Fitting a Three-Helix Minibinder to a Nuclear Transport Factor 2 Family Protein

How does a small protein hold on to a surface that is greasy in one place and polar in the next? That is the chemical problem here. The target is a nuclear transport factor 2 family protein, and the site offers aromatic side chains (F17, F57, F68), leucines (L22, L54) and small residues (G20, A55, G58, A61, G66). Around them lie polar N18, S19, T62 and Q65, and acidic D51 and E59. A binder must bury nonpolar surface without stranding a charge or forcing bulk in where there is no space.

Target sequence: MGAEENVELVRRGYEAFNSGDLAALSELFAEDAVWYVAGSGVLSGTKQGRDAILAYFGELATRSQGSFKATVHDVVGGEDHTIAIQQSHAEANGKTLDLGTAISFVLRDGKVVEGKEFFEDTAIADSFWT

The binder is a 75-residue minibinder with three helices.

Starting binder sequence: NDLFDIVAEEFKNLSPQAKIALMAAIIILRRALRKLRDGDDDDEDEREEIYEEIINAIRIIFRYLPRLRRLLLRQ

Structure prediction before any mutation:
């Protein structure tokens, strides 16, 4: 699958996430996909398998009291990875999240097999998520 | 009417993040029930953790599907 097609797939994933399209979001991931969340907070660490990844996205929604939003600034496709640059926003528990995030994706056969979140500052993420 | 149609309409009107939260709660509930079936009955700390997951997942499901809650608790 070419870099341009991978970029389009990642952009559609953000659209599915932000619109709550559960079918599209589930179809995006390989069953055995793995997802890595930076930092040492309550949501940080490895999510193994599609069900765990979808549960993590639900934790973003639940713990942010429905306010979590990922705004995509750019998506760039390379030979082996597709990189999204985004701003994460949320408001909950008297706190505000405003965090630059990069996500590297590895795609195989039109599905995400790996995603890795890098944060502008892990202390910001660790402080917000409770 | 049709219970499925009522729940489907209720789901359709949820915000995007509410839909994702509901999906995650259903996934967590299914996993917790599997752990309860397959787990060690003698490990009280593990069982209490599983019960807490189940209760929390059910609260989220009922928050977003109040018609479903009313129908299930009616009988």
């Amino acid at each position: 699958m070419g870099a341009e097609e991978n970029v389009e797939l990642v952009r559609r994933g953000y659209e599915a996430f932000n619109s709550g399209d559960l079918a599209a979001l589930s179809e995006l991931f390989a069953e055995d996909a793995v997802w890595y969340v930076a930092g040492s907070g309550v949501l940080s660490g490895t999510k193994q398998g599609r069900d765990a990844i979808l549960a993590y996205f639900g934790e973003l929604a639940t713990r942010s009291q429905g306010s979590f939003k990922a705004t995509v600034h750019d998506v760039v496709g390379g030979e082996d990875h597709t990189i999204a640059i985004q701003q994460s926003h949320a408001e909950a528990n008297g706190k505000t999240l405003d965090l630059g995030t990069a996500i590297s994706f590895v795609l195989r056969d039109g599905k995400v097999v790996e995603g890795k979140e890098f944060f502008e500052d892990t202390a910001i993420a660790d402080s917000f998520w409770t | 009417n049709d219970l499925f149609d009522i729940v489907a309409e209720e789901f359709k009107n949820l915000s995007p993040q509410a839909k994702i939260a509901l999906m995650a709660a259903i996934i967590i509930l299914r996993r917790a029930l599997r752990k309860l079936r397959d787990g060690d009955d003698d490990d009280e700390d593990e069982r209490e953790e599983i019960y807490e997951e189940i209760i929390n997942a059910i609260r989220i499901i009922f928050r977003y599907l109040p018609r479903l809650r009313r129908l299930l608790l009616r009988q």

Every structure and every verdict on binding below is computed, not measured in an experiment. Each round tests its substitutions against the parent sequence, meaning the best design so far.

1. Problem: Take M23, in the middle of binder helix 2, and make the substitution M23H. A flexible, nonpolar side chain gives way to a polar aromatic ring. The starting design has no reliable modelled placement on the target, so we can't say what M23 touches. Is M23H predicted to weaken or strengthen binding to the target?
Solution: It is predicted to weaken it, and the parent sequence stands. H23 has no trustworthy placement either, so the contacts can't explain the result.

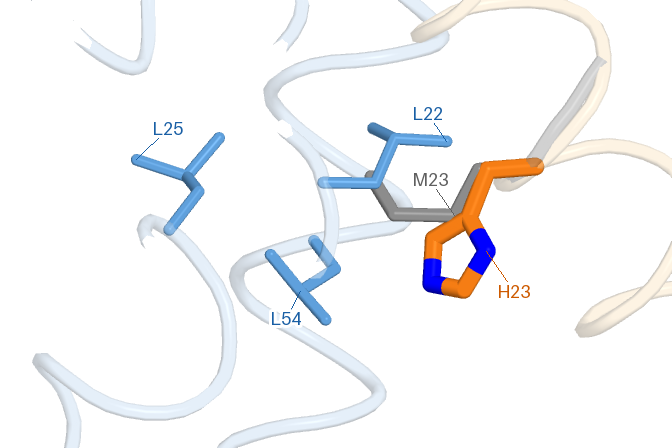
Close-up of M23H, with the old side chain in gray, the new one in orange and target residues L22, L25 and L54 in blue. Here and below, any dashes link polar atoms that lie close in one sampled model; the text follows the consensus of the predictions, so the two can differ.

2. Problem: Now change three helix 2 positions together: P16L + I20V + I28K. Proline becomes leucine, isoleucine is trimmed to valine, and another isoleucine becomes a charged lysine. The parent's contacts are still unknown. Can you tell whether the set improves or worsens predicted binding to the target?
Solution: It worsens it, so the parent sequence stays. With no dependable pose before or after, no contact accounts for the loss, and the three substitutions can't be separated.

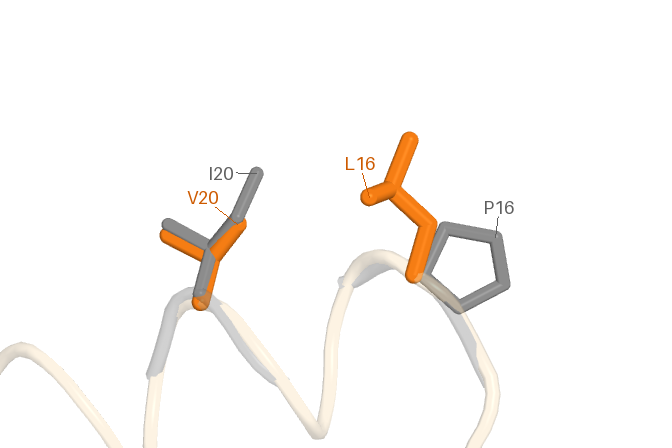
Close-up of P16L and I20V, with the old binder laid onto the new pose and no target residue near enough to be drawn.

3. Problem: Consider Q17M + I60A. Q17 is a polar residue on helix 2; I60 is a bulky nonpolar one on helix 3. Neither has a known contact in the parent. Characterise the predicted effect on binding to the target.
Solution: Favourable: binding is predicted to improve, and this pair becomes the parent sequence. A confident pose appears, with M17 lying against the target's F17, A61, G66 and F68, while A60 has no steady contact. A long nonpolar side chain probably suits two phenylalanines better than glutamine does, though I60A may share the credit.

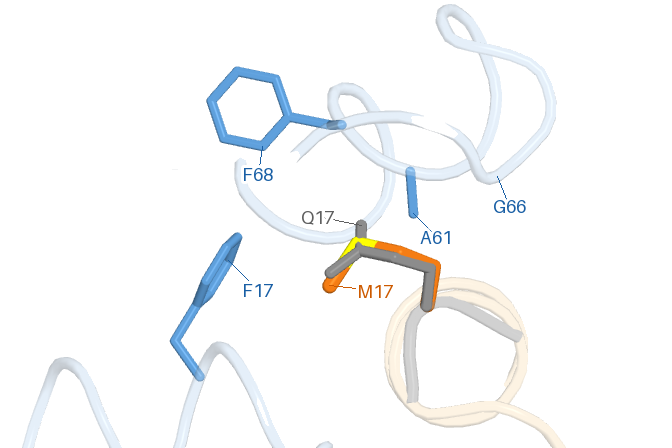
Close-up of Q17M beside target residues F17, A61, G66 and F68.

4. Problem: Return to M23H, this time in the new parent. M23 now visibly rests on the target's L22 and L54. Would the substitution be expected to weaken or strengthen binding?
Solution: It is expected to weaken it, and the parent sequence is kept. H23 holds on to the target's L22 but loses L54. Nearby, binder I20 gains G20 while A24 loses G58. The lost nonpolar contact with L54 is a likely part of the cost.

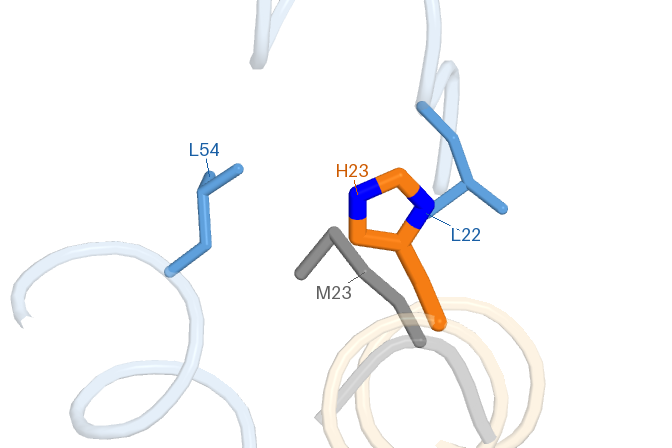
Close-up of M23H beside target residues L22 and L54.

5. Problem: Keep that histidine but change its neighbour too: M23H + A24G. In the parent, M23 covers the target's L22 and L54, and A24 sits against A55 and G58. Does the pair improve or worsen predicted binding?
Solution: It improves it, and the pair joins the parent sequence. H23 now reaches both leucines, and G24 only grazes L54, A55 and G58. Binder I20 gains G20, and I27 gains A55. Since M23H alone did worse, A24G makes the difference once histidine is present, perhaps because glycine takes up less room.

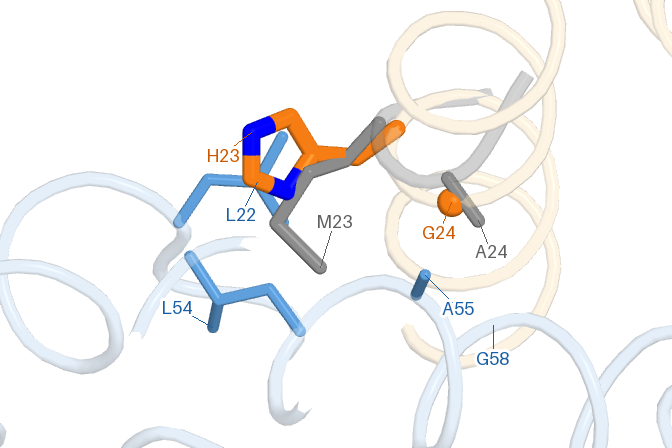
Close-up of M23H and A24G beside target residues L22, L54, A55 and G58.

6. Problem: On helix 3, Y64 lightly touches the target's A61 and T62. The substitution Y64F removes its hydroxyl group and keeps the ring. Characterise the modelled effect on binding.
Solution: Neutral: predicted binding is essentially unaltered, and the parent sequence does not change. F64 settles more firmly on T62, but binder I20 loses its contact with A61. The gain and the loss may roughly cancel, and the hydroxyl seems dispensable.

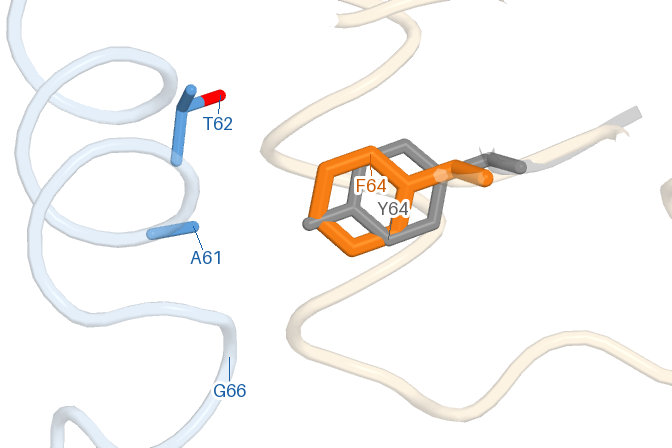
Close-up of Y64F beside target residues A61, T62 and G66.

7. Problem: What of H23Y + G24A? H23 lies on the target's L22 and L54, while G24 skims L54, A55 and G58. One substitution enlarges the ring; the other restores alanine. Is binding predicted to weaken or strengthen?
Solution: It is predicted to weaken, by a large margin, so the parent sequence remains. The confident pose is gone, and new contacts can't be read. Added bulk at this close approach is a plausible cause, but this round can't say which substitution is responsible.

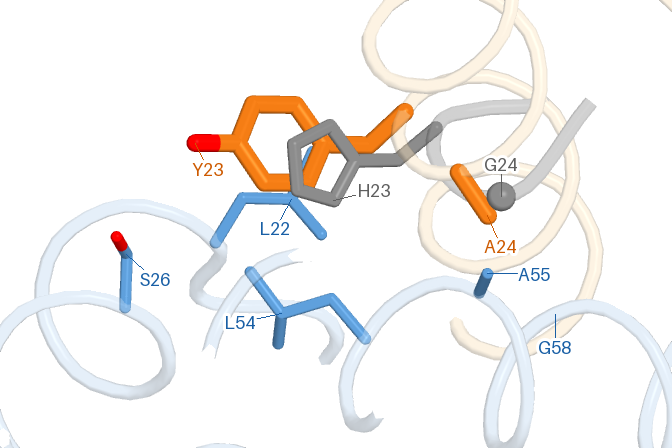
Close-up of H23Y and G24A beside target residues L22, S26, L54, A55 and G58.

8. Problem: A21, on helix 2, nestles against the target's A61 and T62. The substitution A21D puts a negative charge there. Does it improve or worsen predicted binding?
Solution: It worsens it greatly, and the parent sequence holds. The model no longer finds a dependable placement. With one substitution made, the cause is isolated: aspartate is larger than alanine and charged, and either property could be unwelcome beside A61.

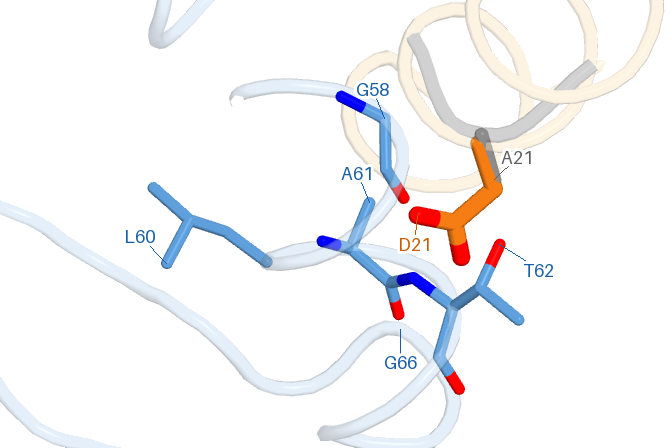
Close-up of A21D, laid onto the earlier design's pose, beside target residues G58, L60, A61, T62 and G66.

9. Problem: Try leucine twice on helix 2, as I20L + H23L. I20 contacts the target's F17, G20, F57 and A61; H23 contacts L22 and L54. Both replacements are nonpolar. Characterise their predicted effect on binding.
Solution: Unfavourable: binding is predicted to suffer badly, and the parent sequence is retained. No confident pose survives to show new contacts. Being nonpolar is evidently not enough; side-chain shape may matter too, though the two effects can't be divided.

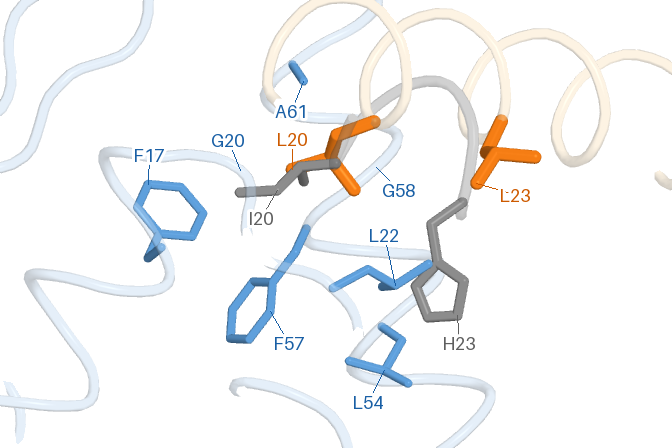
Close-up of I20L and H23L beside target residues F17, G20, L22, L54, F57, G58 and A61.

10. Problem: Pair a helix 1 change with a helix 2 change: F11E + A21S. F11 leans on the target's L22, and A21 on A61 and T62. An aromatic ring becomes an acid, and a methyl group gains a hydroxyl. Should we expect weaker or stronger binding?
Solution: Much weaker, according to the prediction, so the parent sequence stays. The interface can't be placed reliably. A charge facing a leucine is a reasonable suspect, but A21S may contribute.

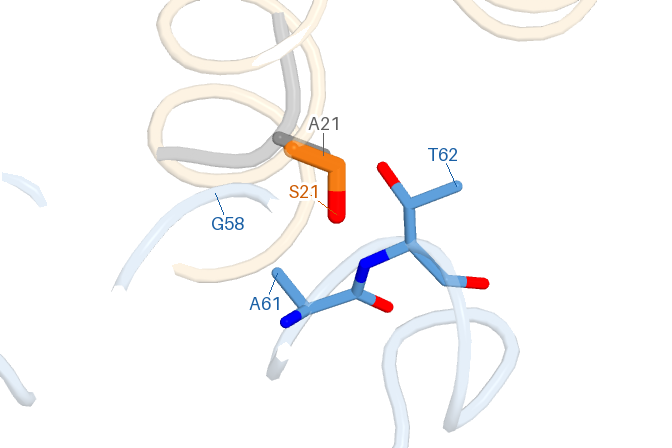
Close-up of A21S, laid onto the earlier design's pose, beside target residues G58, A61 and T62.

11. Problem: N13 is also on helix 1 but has no steady contact with the target. N13E adds a negative charge. Does it improve or worsen predicted binding?
Solution: Neither; it looks neutral, and the parent sequence is unchanged. E13 makes no steady contact either, which fits a position that plays little direct part in the interface.

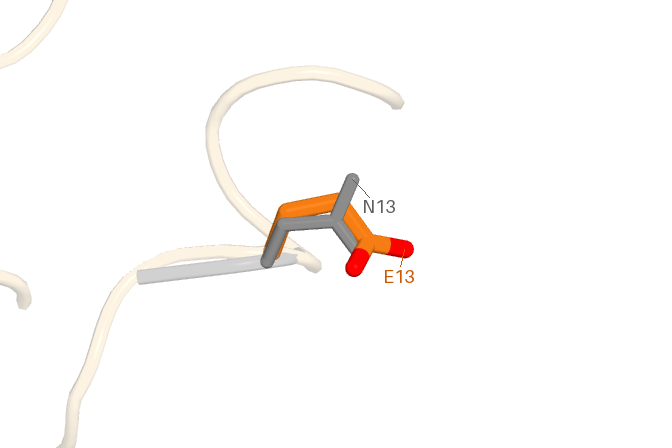
Close-up of N13E, with no target residue near enough to be drawn.

12. Problem: Next comes F11L + M17I. F11 covers the target's L22; M17 spans F17, A61, G66 and F68. Both new residues are nonpolar, but one lacks a ring and the other is shorter and branched. Characterise the predicted effect on binding.
Solution: Unfavourable: a large loss of binding is predicted, and the parent sequence persists. The pose is no longer credible, so replacement contacts are unknown. Lost reach or ring surface may be to blame, with the shares unresolved.

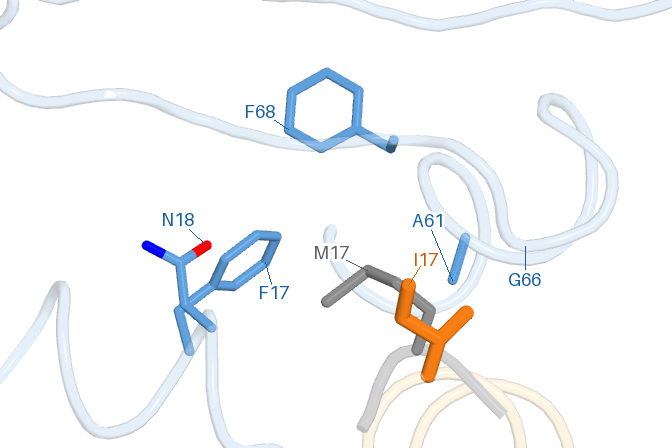
Close-up of M17I, laid onto the earlier design's pose, beside target residues F17, N18, A61, G66 and F68.

13. Problem: Combine A21L + R63L. A21 fits against the target's A61 and T62, while R63, on helix 3, just reaches T62. Is the pair predicted to weaken or strengthen binding?
Solution: It weakens it severely in the prediction, so the parent sequence is not replaced. The modelled placement becomes unreliable. Leucine's extra size at position 21 may be the trouble, but R63L came with it.

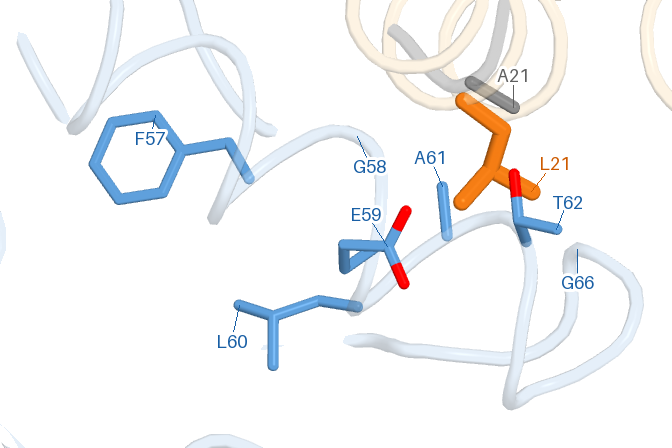
Close-up of A21L, laid onto the earlier design's pose, beside target residues F57, G58, E59, L60, A61, T62 and G66.

14. Problem: Enlarge two small helix 2 residues at once: A21Q + G24M. A21 meets the target's A61 and T62; G24 passes lightly by L54, A55 and G58. Would predicted binding improve or worsen?
Solution: It worsens by a wide margin, and the parent sequence continues. No trusted contacts remain to be described. Both side chains are much larger than those they replace, so crowding is likely, at one position or both.

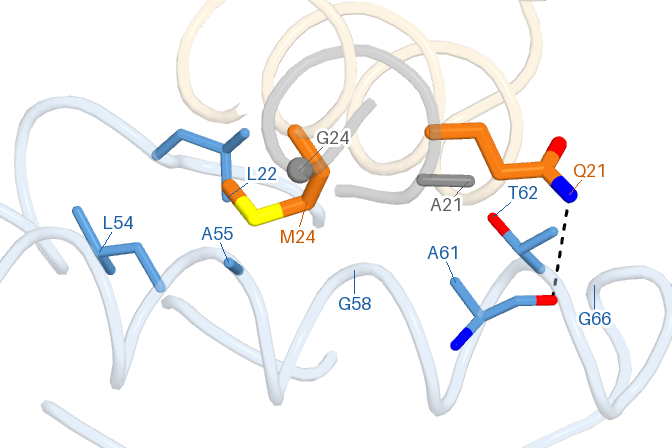
Close-up of A21Q and G24M beside target residues L22, L54, A55, G58, A61, T62 and G66.

15. Problem: Make two nonpolar residues smaller and more polar: M17S + I20T. M17 contacts the target's F17, A61, G66 and F68; I20 contacts F17, G20, F57 and A61. Characterise the predicted effect.
Solution: Unfavourable: binding is predicted to drop sharply, and the parent sequence stays. The model loses its confident placement. Giving up nonpolar surface opposite phenylalanines probably hurts, though the pair hides each share.

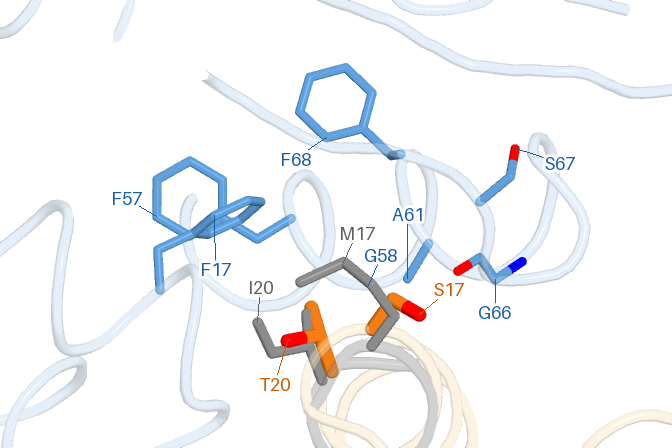
Close-up of M17S and I20T, laid onto the earlier design's pose, beside target residues F17, F57, G58, A61, G66, S67 and F68.

16. Problem: Look at D43S + R63M + Y64F. D43 sits in a loop without steady target contact, R63 brushes T62, and Y64 lightly meets A61 and T62. Is binding predicted to weaken or strengthen?
Solution: It is predicted to strengthen, and all three substitutions enter the parent sequence. F64 now rests on the target's T62 and G66, M63 still brushes T62, and binder I20 loses A61. Y64F alone was neutral, so the gain seems to need D43S, R63M or the combination; the contacts don't settle which.

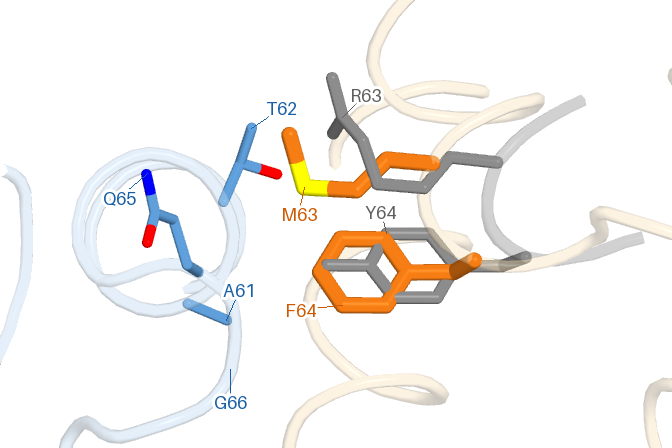
Close-up of R63M and Y64F beside target residues A61, T62, Q65 and G66.

17. Problem: Test A21V + I28L on helix 2. A21 touches the target's A61 and T62, and I28 touches A55 and E59. Do these nonpolar exchanges improve or worsen predicted binding?
Solution: They worsen it heavily, leaving the parent sequence as it was. A reliable pose is missing once more. Valine is bulkier than alanine, which may matter at position 21, but I28L could also contribute.

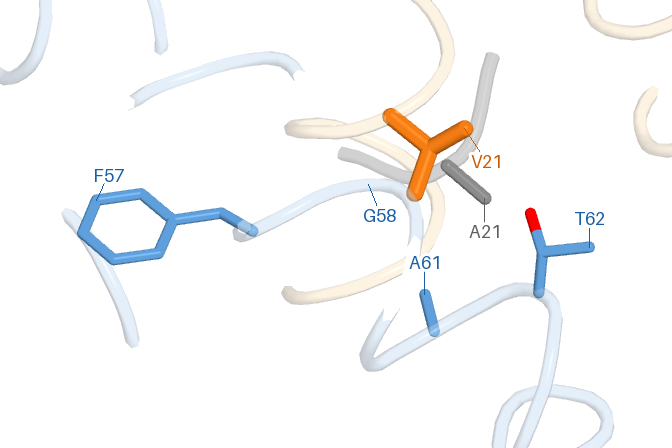
Close-up of A21V beside target residues F57, G58, A61 and T62.

18. Problem: Binder L22, on helix 2, has no steady contact with the target. L22V shortens it slightly. Characterise the predicted effect on binding.
Solution: Favourable: binding is predicted to improve, and V22 enters the parent sequence. Yet V22 makes no steady target contact either, so the interface doesn't explain the gain. An effect within the binder itself is possible but unproven.

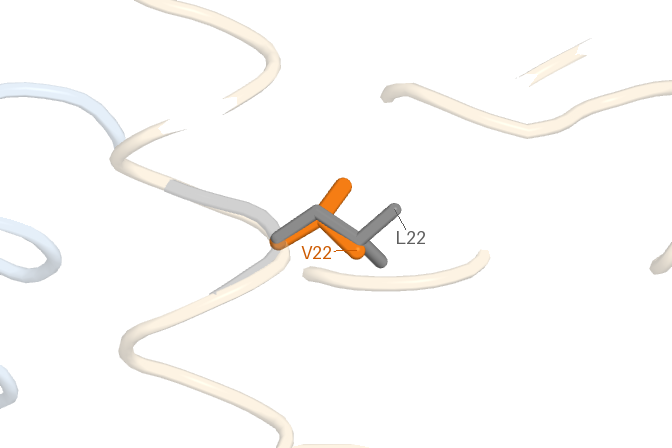
Close-up of L22V, with no target residue near enough to be drawn.

19. Problem: Finally, D2N + H23Y. D2, on helix 1, has no steady target contact; H23 rests on the target's L22 and L54. Does the pair weaken or strengthen predicted binding?
Solution: Neither; the prediction is steady, and the parent sequence is kept. Y23 covers the same two leucines, so either aromatic ring appears acceptable here when glycine is at position 24.

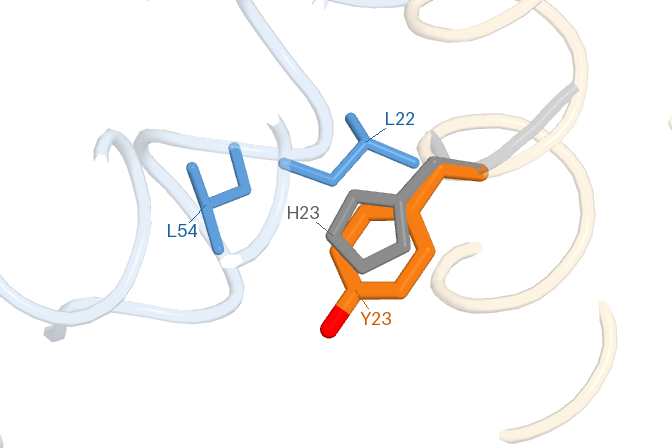
Close-up of H23Y beside target residues L22 and L54.

The overall best is therefore the parent sequence that came out of round 18. It is predicted to be far better than the starting design, with a confident modelled interface.

Final binder sequence: NDLFDIVAEEFKNLSPMAKIAVHGAIIILRRALRKLRDGDDDSEDEREEIYEEIINAIRAIFMFLPRLRRLLLRQ

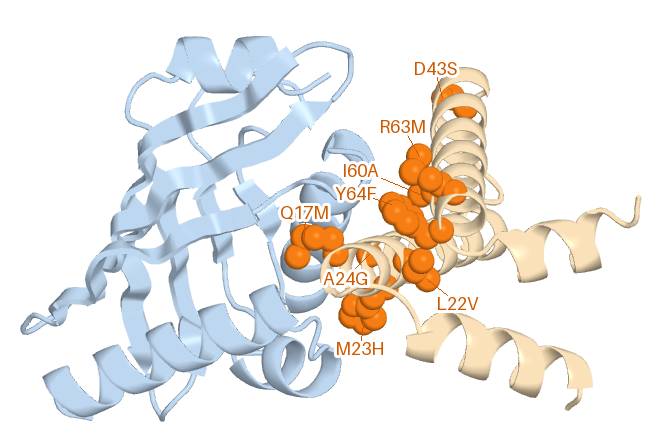
The whole final complex, with the target in pale blue, the binder in pale orange and the side chains that differ from the start as orange spheres.

What, then, does this target want from a binder? The predictions favor a nonpolar face on helix 2, supported by helices 1 and 3. At position 17 they favor methionine against the target's F17, A61, G66 and F68; isoleucine and serine both appeared in losing combinations. At position 20, isoleucine meets F17, G20, F57 and A61, and no set replacing it did well. Position 11 favors phenylalanine on the target's L22, again judged only from paired changes.

Position 21 calls for something small and nonpolar. Alanine fits beside A61 and T62, aspartate alone was heavily penalized, and serine, leucine, glutamine and valine all failed in company. Position 23 favors an aromatic ring over the target's L22 and L54, with glycine beside it at 24; histidine lost ground when alanine was there. On helix 3, phenylalanine at 64 suits T62 and G66, although its own contribution looks small.

Elsewhere, I27 lies near D51 and L54, I28 near A55 and E59, and P16 near N18 and S19. These are worth keeping, but their separate value is untested. The predictions advise against charge or bulk at position 21, and against polar replacements where the binder meets the phenylalanines. They also leave a caution: L22V helped without touching the target, so contacts alone don't tell the whole story.